Tuning a nanobody against a helix-turn-helix regulator

A phenylalanine presented its ring from a helix of the target, a helix-turn-helix transcriptional regulator from Roseobacteraceae, and the starting nanobody rested against it. All structures and binding effects here came from computation, with nothing measured.

Target: MCRCTFAEMKEFAMQAKTYSIDEFCSVFGLSRSSYYRLRKAGAGPRVAKIGGRVVVPAAVADKWLAQRTEAST

Starting nanobody: QVQLVESGGGLVQAGGSLRLSCAASGYTDGLIAMGWYRQAPGKERELVAGILVYEPKTYYADSVKGRFTISRDNAKNTVYLQMNSLKPEDTAVYYCAALDVDEGLKLYWGQGTQVTVSS

This is the structural model for those sequences.
Amino acid sequence: MCRCTFAEMKEFAMQAKTYSIDEFCSVFGLSRSSYYRLRKAGAGPRVAKIGGRVVVPAAVADKWLAQRTEAST
Amino acid sequence: QVQLVESGGGLVQAGGSLRLSCAASGYTDGLIAMGWYRQAPGKERELVAGILVYEPKTYYADSVKGRFTISRDNAKNTVYLQMNSLKPEDTAVYYCAALDVDEGLKLYWGQGTQVTVSS
């Protein structure tokens, strides 16, 4: 009889804030067309699939933006 | 791919303390949560403590609340488990785990570090 250890961490982690694709675009100042262009180029944020929905965890979105922001000297 | 490297296990007397460390490396841009599991001989692996990567939310199993503290160093992608007031019942292999959205949600494991609490 095997416990699913993945389920415990997943349940905890899903308390993290997520964005729908529409929310992500709104918060990060992107048009839907700009988002899909980034996705096609392989430059969009990583996403999670939850129950058939595609979401961007807020932590992932913030890291994605940080990676695309030029650092000041 | 995320690699997890654990350290800090050992032998300690009941009532003592240990601090476990887990450093995450590799492609970590999808990391959303980290934590510690433990597995005692003859028992199933259980989640002991968890922490969200970018939010001040933590989880503790009831058996360790008030004694264990999970914390995270954002600059180093390192998670710590401070274990105080240790009991023989805390004896187990402790595993670092990290949840990443890579490939749809994937749980990565460290190699495990033995903690032994003698009475």

Numbering runs sequentially along each chain. Swapped residues belong to the binder, and the partners they touch belong to the target. Each mutant was built on and compared with the baseline, the best design up to that point.

The first mutant had serine in place of Thr58 in CDR2 and lysine in place of Gly104 in CDR3, which had grazed Phe12 and Lys49 respectively. With these introduced, predicted binding stayed about the same. Serine still grazed Phe12, and lysine found no lasting partner.

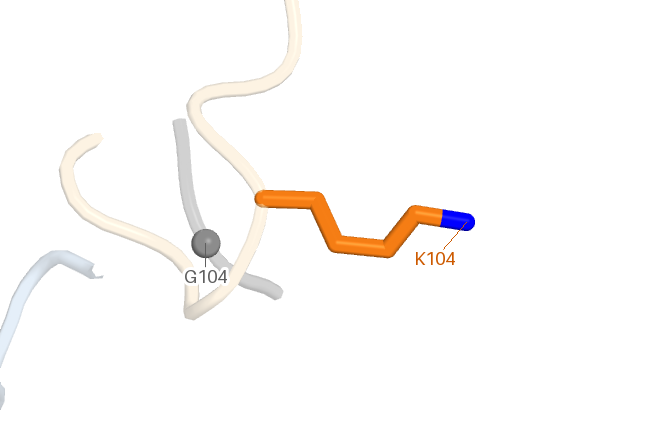
Lysine in place of Gly104, with the old residue gray and the new orange; target residues, blue in close-ups, are too distant to appear. These views use one predicted model apiece and draw its polar contacts as dashes; the discussion ignores those that don't recur across predictions.

Next came glutamate in place of Leu99 and isoleucine in place of Leu105, in CDR3. Both leucines had packed on Phe6, the former also on Met9 and the latter on Lys10. The modelled interaction was essentially unaffected. Glutamate lay against Lys10 and Ala13, while isoleucine lost steady contact. New contacts elsewhere, including binder Leu47 on Phe6, may have compensated.

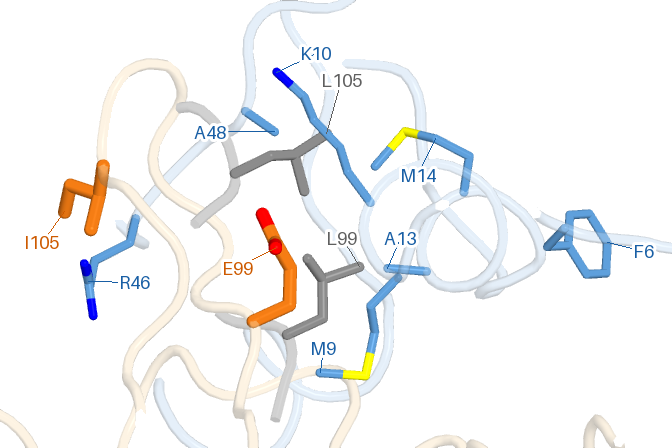
Glutamate in place of Leu99 and isoleucine in place of Leu105, with target Phe6, Met9, Lys10 and Ala13.

Serine in place of Asp29 in CDR1 was paired with tyrosine in place of Leu107 in CDR3. The aspartate had brushed Arg46, Val60, Lys63 and Gln67, and the leucine had covered Phe6 and Met9. The binder was predicted to be about as sticky as before. Serine stayed peripheral, while tyrosine kept Met9 and traded Phe6 for packing and a backbone hydrogen bond at Lys10, apparently an even exchange.

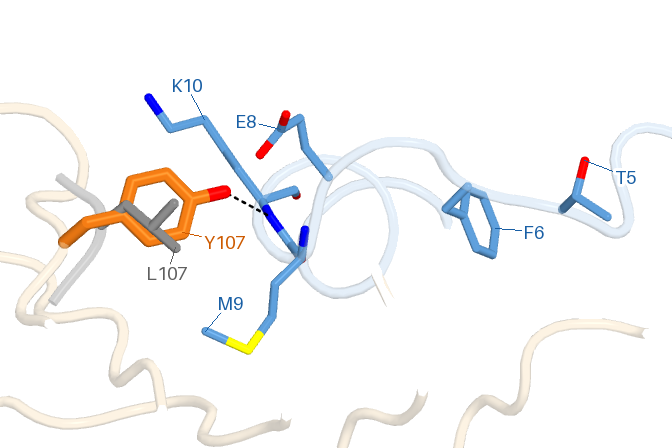
Tyrosine in place of Leu107, with target Phe6, Met9 and Lys10.

Another mutant carried tryptophan in place of Leu31, a CDR1 residue without steady contact, and valine in place of Leu105, which lay on Phe6 and Lys10. The computed verdict was neutral for binding. Tryptophan found no partner, and valine kept only Phe6, suggesting that packing on Lys10 was dispensable.

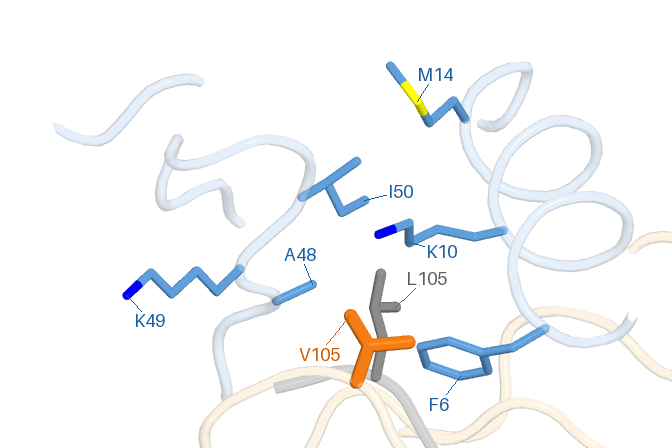
Valine in place of Leu105, with target Phe6 and Lys10.

Serine in place of Leu31 and isoleucine in place of Leu105 were then joined by aspartate in place of Gly50, a CDR2 residue skimming Phe12. This mutant was predicted to bind more weakly than the baseline, and no reliable pose emerged. The other two positions had tolerated swaps, so suspicion fell on a charge crowded beside the ring, although that swap was never isolated.

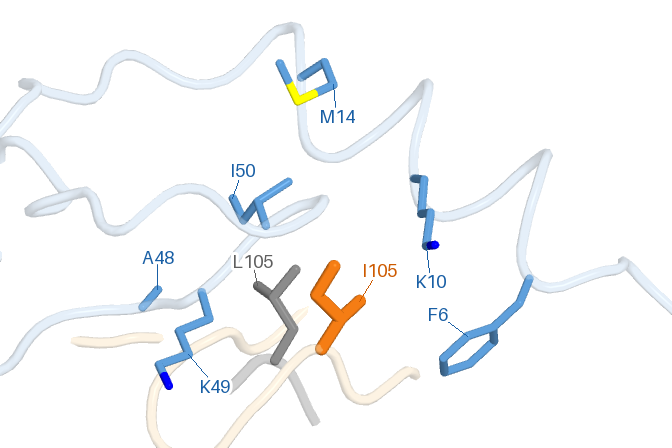
Isoleucine in place of Leu105, with target Phe6 and Lys10.

The following mutant had isoleucine in place of Leu31 and, in CDR2, alanine in place of Val53. Neither original held a steady contact. Once these were introduced, predicted binding remained about level. Both replacements also stayed clear of the target, though binder Asp100 gained a salt bridge to Arg46.

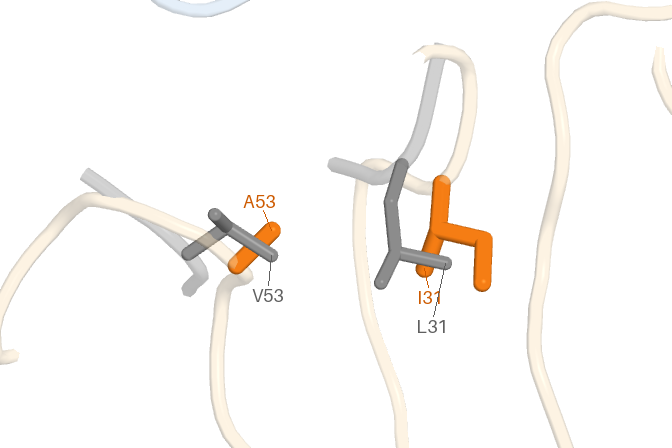
Isoleucine in place of Leu31 and alanine in place of Val53, with no target residue near enough to draw.

Serine in place of Gly30 in CDR1 came with serine in place of Ile51 and histidine in place of Leu52 in CDR2. Gly30 had grazed Val60, Ile51 had grazed Phe12, and Leu52 had packed on Phe12 and Ala16. The modelled interaction suffered, and the binder's placement became uncertain. More polar side chains may have suited this greasy patch poorly, but blame could not be divided.

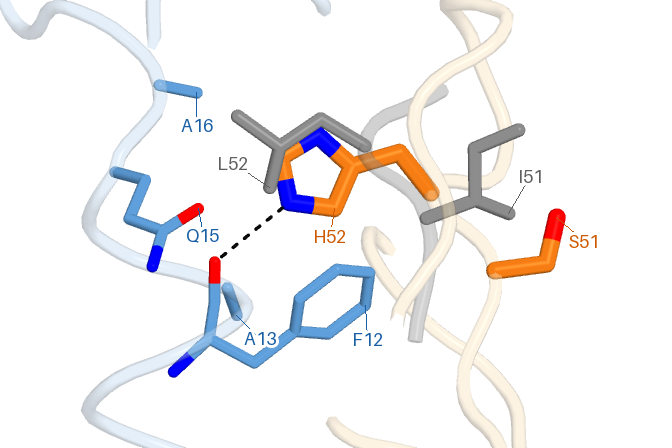
Histidine in place of Leu52 and serine in place of Ile51, with target Phe12 and Ala16.

Next were aspartate in place of Pro56 and threonine in place of Lys57 in CDR2, with serine in place of Asp102 in CDR3. Pro56 had no partner, Lys57 brushed Phe12 and Gln15, and Asp102 formed a salt bridge with Arg46. Predicted stickiness hardly moved. The CDR2 pair stayed marginal, and serine hydrogen-bonded to Arg46, suggesting that position 102 needed no charge.

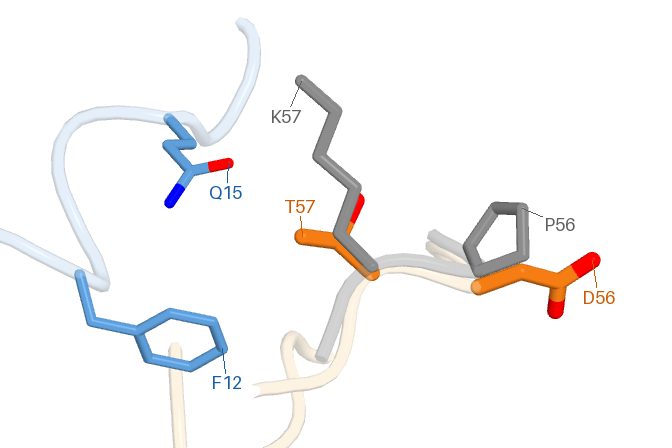
Threonine in place of Lys57 and aspartate in place of Pro56, with target Phe12 and Gln15.

Isoleucine in place of the contact-free Leu31 returned, alongside arginine in place of Tyr54, whose ring in CDR2 lay on Ala59 and Lys63. The computed verdict was stabilizing, and this mutant became the baseline. Arginine packed along Ala58 and Ala59 and formed a salt bridge with Asp62, while isoleucine only grazed Ala59 and Lys63. Since the isoleucine had appeared in a neutral mutant, the arginine was the likelier cause. Meanwhile, binder Asp100 took over the Arg46 bridge from Asp102.

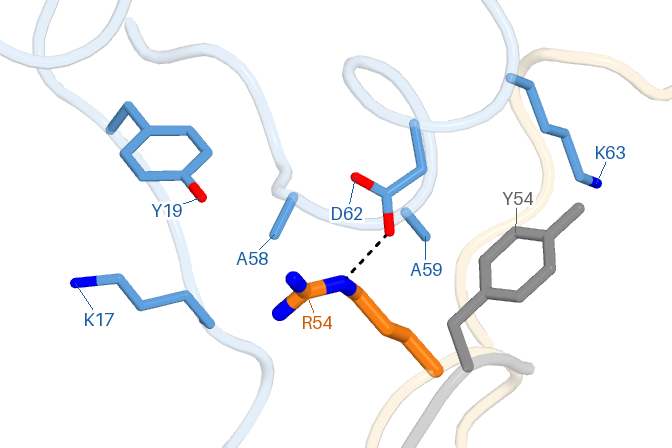
Arginine in place of Tyr54, with target Ala58, Ala59, Asp62 and Lys63.

The next mutant combined isoleucine in place of Thr28 and leucine in place of Ala33, both in CDR1, with tyrosine in place of Leu99. Thr28's backbone had hydrogen-bonded to Lys63, Ala33 had skimmed Met9 and Ala13, and Leu99 had covered Phe6 and Met9. Binding was predicted to be weaker than the baseline's. Leucine reached Met9, Phe12 and Ala13, but the hydrogen bond vanished and tyrosine kept only Met9. Added bulk may have pried the helix away, since binder Leu107 and Trp109 also lost packing there.

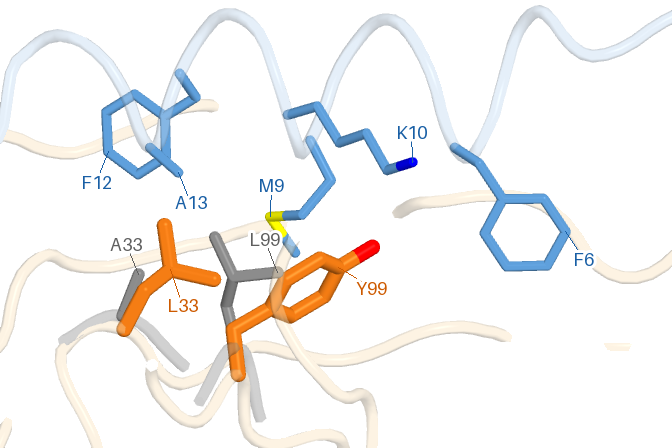
Tyrosine in place of Leu99 and leucine in place of Ala33, with target Phe6, Met9, Phe12 and Ala13.

Aspartate in place of Tyr27 in CDR1 was tried with isoleucine in place of Lys57. The tyrosine now only brushed Arg46, and the lysine lay on Gln15. With these introduced, predicted binding improved, and both were carried forward. Aspartate formed a salt bridge with Arg46, and isoleucine packed on Phe12 as well as Gln15. Either the charge pairing or the nonpolar cover could have been responsible.

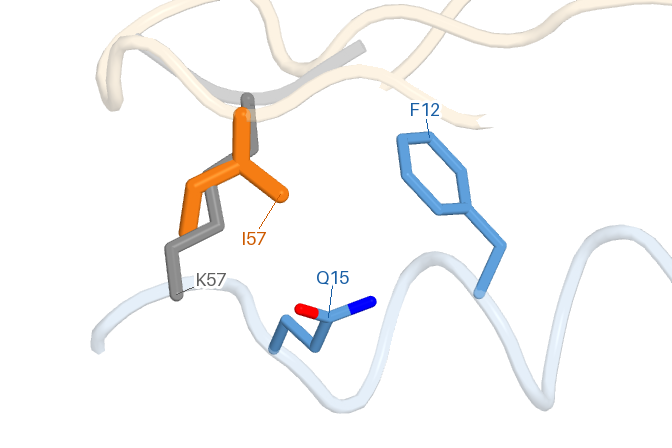
Isoleucine in place of Lys57, with target Phe12 and Gln15.

Then came methionine in place of Asp29, isoleucine in place of Leu52 and methionine in place of Leu107. Asp29 by now had a salt bridge to Lys63 and a hydrogen bond to Gln67. Leu52 lay on Phe12, Gln15 and Ala16, and Leu107 on Phe6 and Met9. The modelled interaction suffered greatly. Met29 kept only packing, Ile52 traded Gln15 for Ala13, and Met107 retained both partners. The lost polar bonds may have mattered, although serine at 29 had been tolerated before they formed.

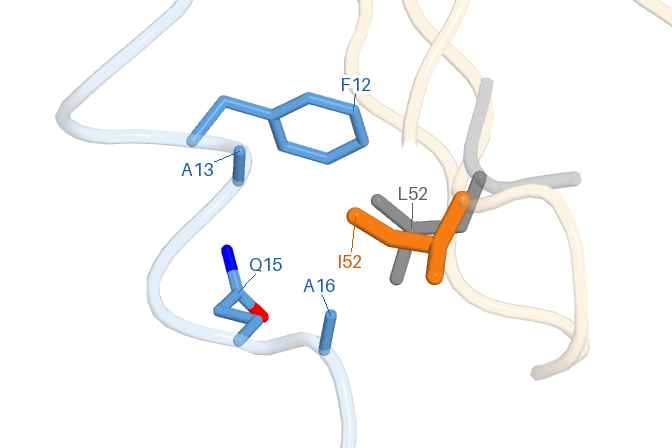
Isoleucine in place of Leu52, with target Phe12, Ala13, Gln15 and Ala16.

Tyrosine in place of Ile51, at the fringe of Phe12, accompanied glutamate in place of Leu99, which rested on Phe6 and Met9. The pair rendered the binder far less sticky in the prediction, with no dependable pose. The glutamate had been tolerated in an earlier setting, which cast some suspicion on the bulky tyrosine.

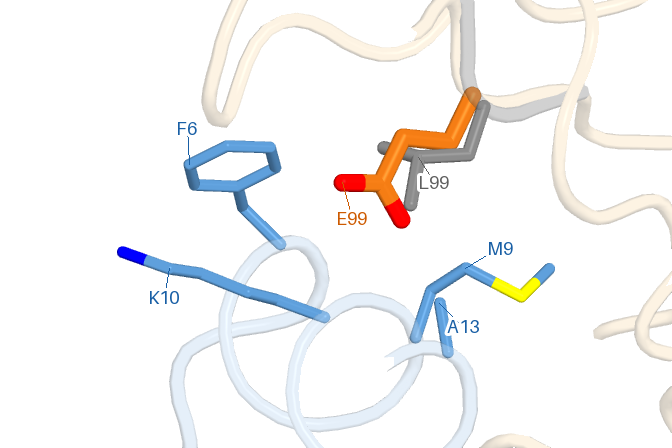
Glutamate in place of Leu99, overlaid on the earlier design's pose, with target Phe6 and Met9.

Tyrosine in place of Ile51 was also combined with lysine in place of Asp29, the partner of Lys63 and Gln67. The computed verdict was strongly destabilizing. Lysine lost the salt bridge and sat near the like-charged Arg46, a plausible source of repulsion. Tyrosine merely grazed Phe12, so its contacts explained little, though it might have disturbed the binder's own fold.

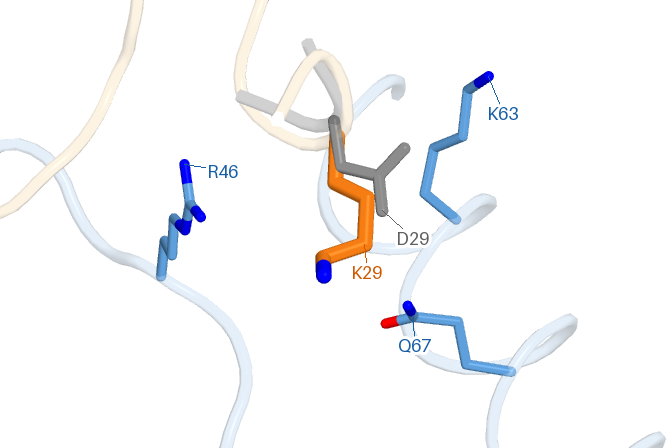
Lysine in place of Asp29, with target Arg46, Lys63 and Gln67.

In CDR3, one mutant had valine in place of Asp100, leucine in place of Val101 and glycine in place of Asp102. Asp100 had bridged to Arg46, Asp102 had brushed it, and Val101 had nestled among Arg46, Val47, Ala48, Pro57 and Val60. This mutant was predicted to bind more strongly and became the baseline. Leucine kept those partners and added a hydrogen bond from its backbone to Arg46, while valine lost contact and glycine stayed marginal. Leucine perhaps filled the hollow better, and binder Asp27 may have made the CDR3 acids redundant.

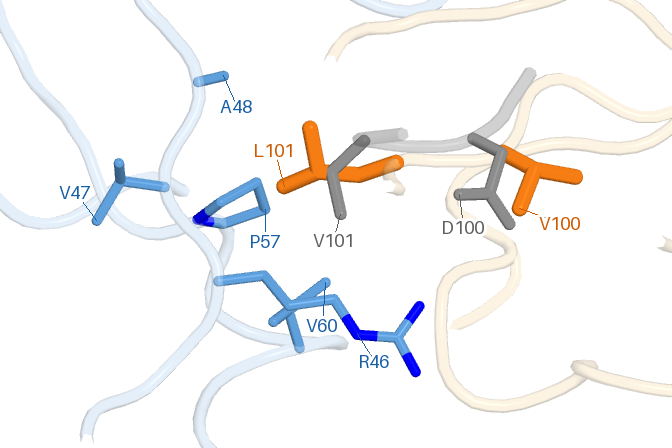
Leucine in place of Val101 and valine in place of Asp100, with target Arg46, Val47, Ala48, Pro57 and Val60.

Tryptophan in place of Asp29 came with leucine in place of Arg54. The aspartate had packed on Lys63 and hydrogen-bonded to Gln67, and the arginine had bridged to Asp62. With these introduced, predicted binding weakened. Tryptophan lay on Lys63 and Gln67, and leucine on Ala58 and Ala59, but both polar links were gone. Packing apparently could not replace them.

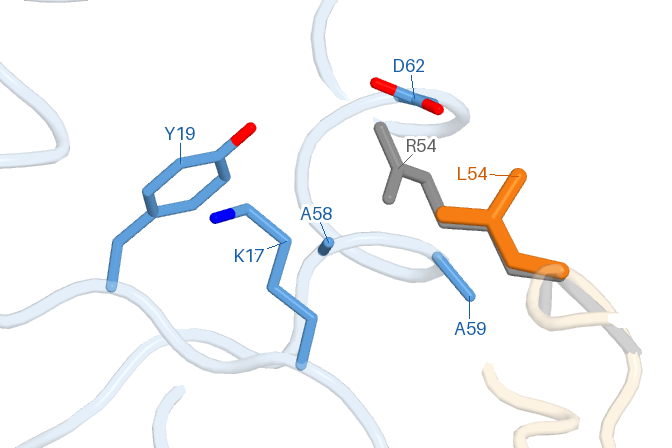
Leucine in place of Arg54, with target Ala58, Ala59 and Asp62.

The best design overall carried Asp27, Ile31, Arg54, Ile57, Val100, Leu101 and Gly102. It was predicted to bind far better than the start, with a confidently modelled interface.

Final nanobody: QVQLVESGGGLVQAGGSLRLSCAASGDTDGIIAMGWYRQAPGKERELVAGILVREPITYYADSVKGRFTISRDNAKNTVYLQMNSLKPEDTAVYYCAALVLGEGLKLYWGQGTQVTVSS

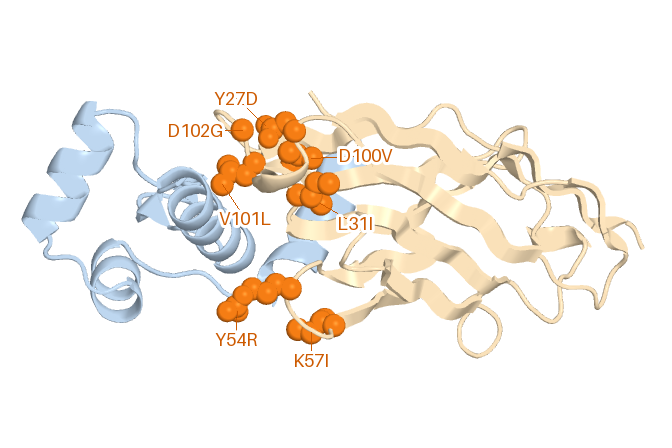
The final complex, with the target pale blue, the binder pale orange and the changed side chains as orange spheres.

The predictions favored nonpolar cover for the target's first helix. Binder Leu99, Leu105 and Leu107 met Phe6 and tolerated some variation, framework Tyr37 and Trp109 met Thr5, and Ala33, Leu52 and Tyr59 surrounded Phe12, with Ile57 on nearby Gln15. The hollow by target Pro57 and Val60 suited an aliphatic residue such as leucine at 101. Around these patches, the predictions favored complementary polar groups: an acid at 27 for target Arg46, aspartate at 29 for Lys63 and Gln67, and arginine at 54 for Asp62. Although only tested in combination, the swaps to avoid appeared to be a positive charge or greasy residue at 29, loss of the charge at 54, an acid at 50, added bulk at 33, and departures from Ile51 and Leu52.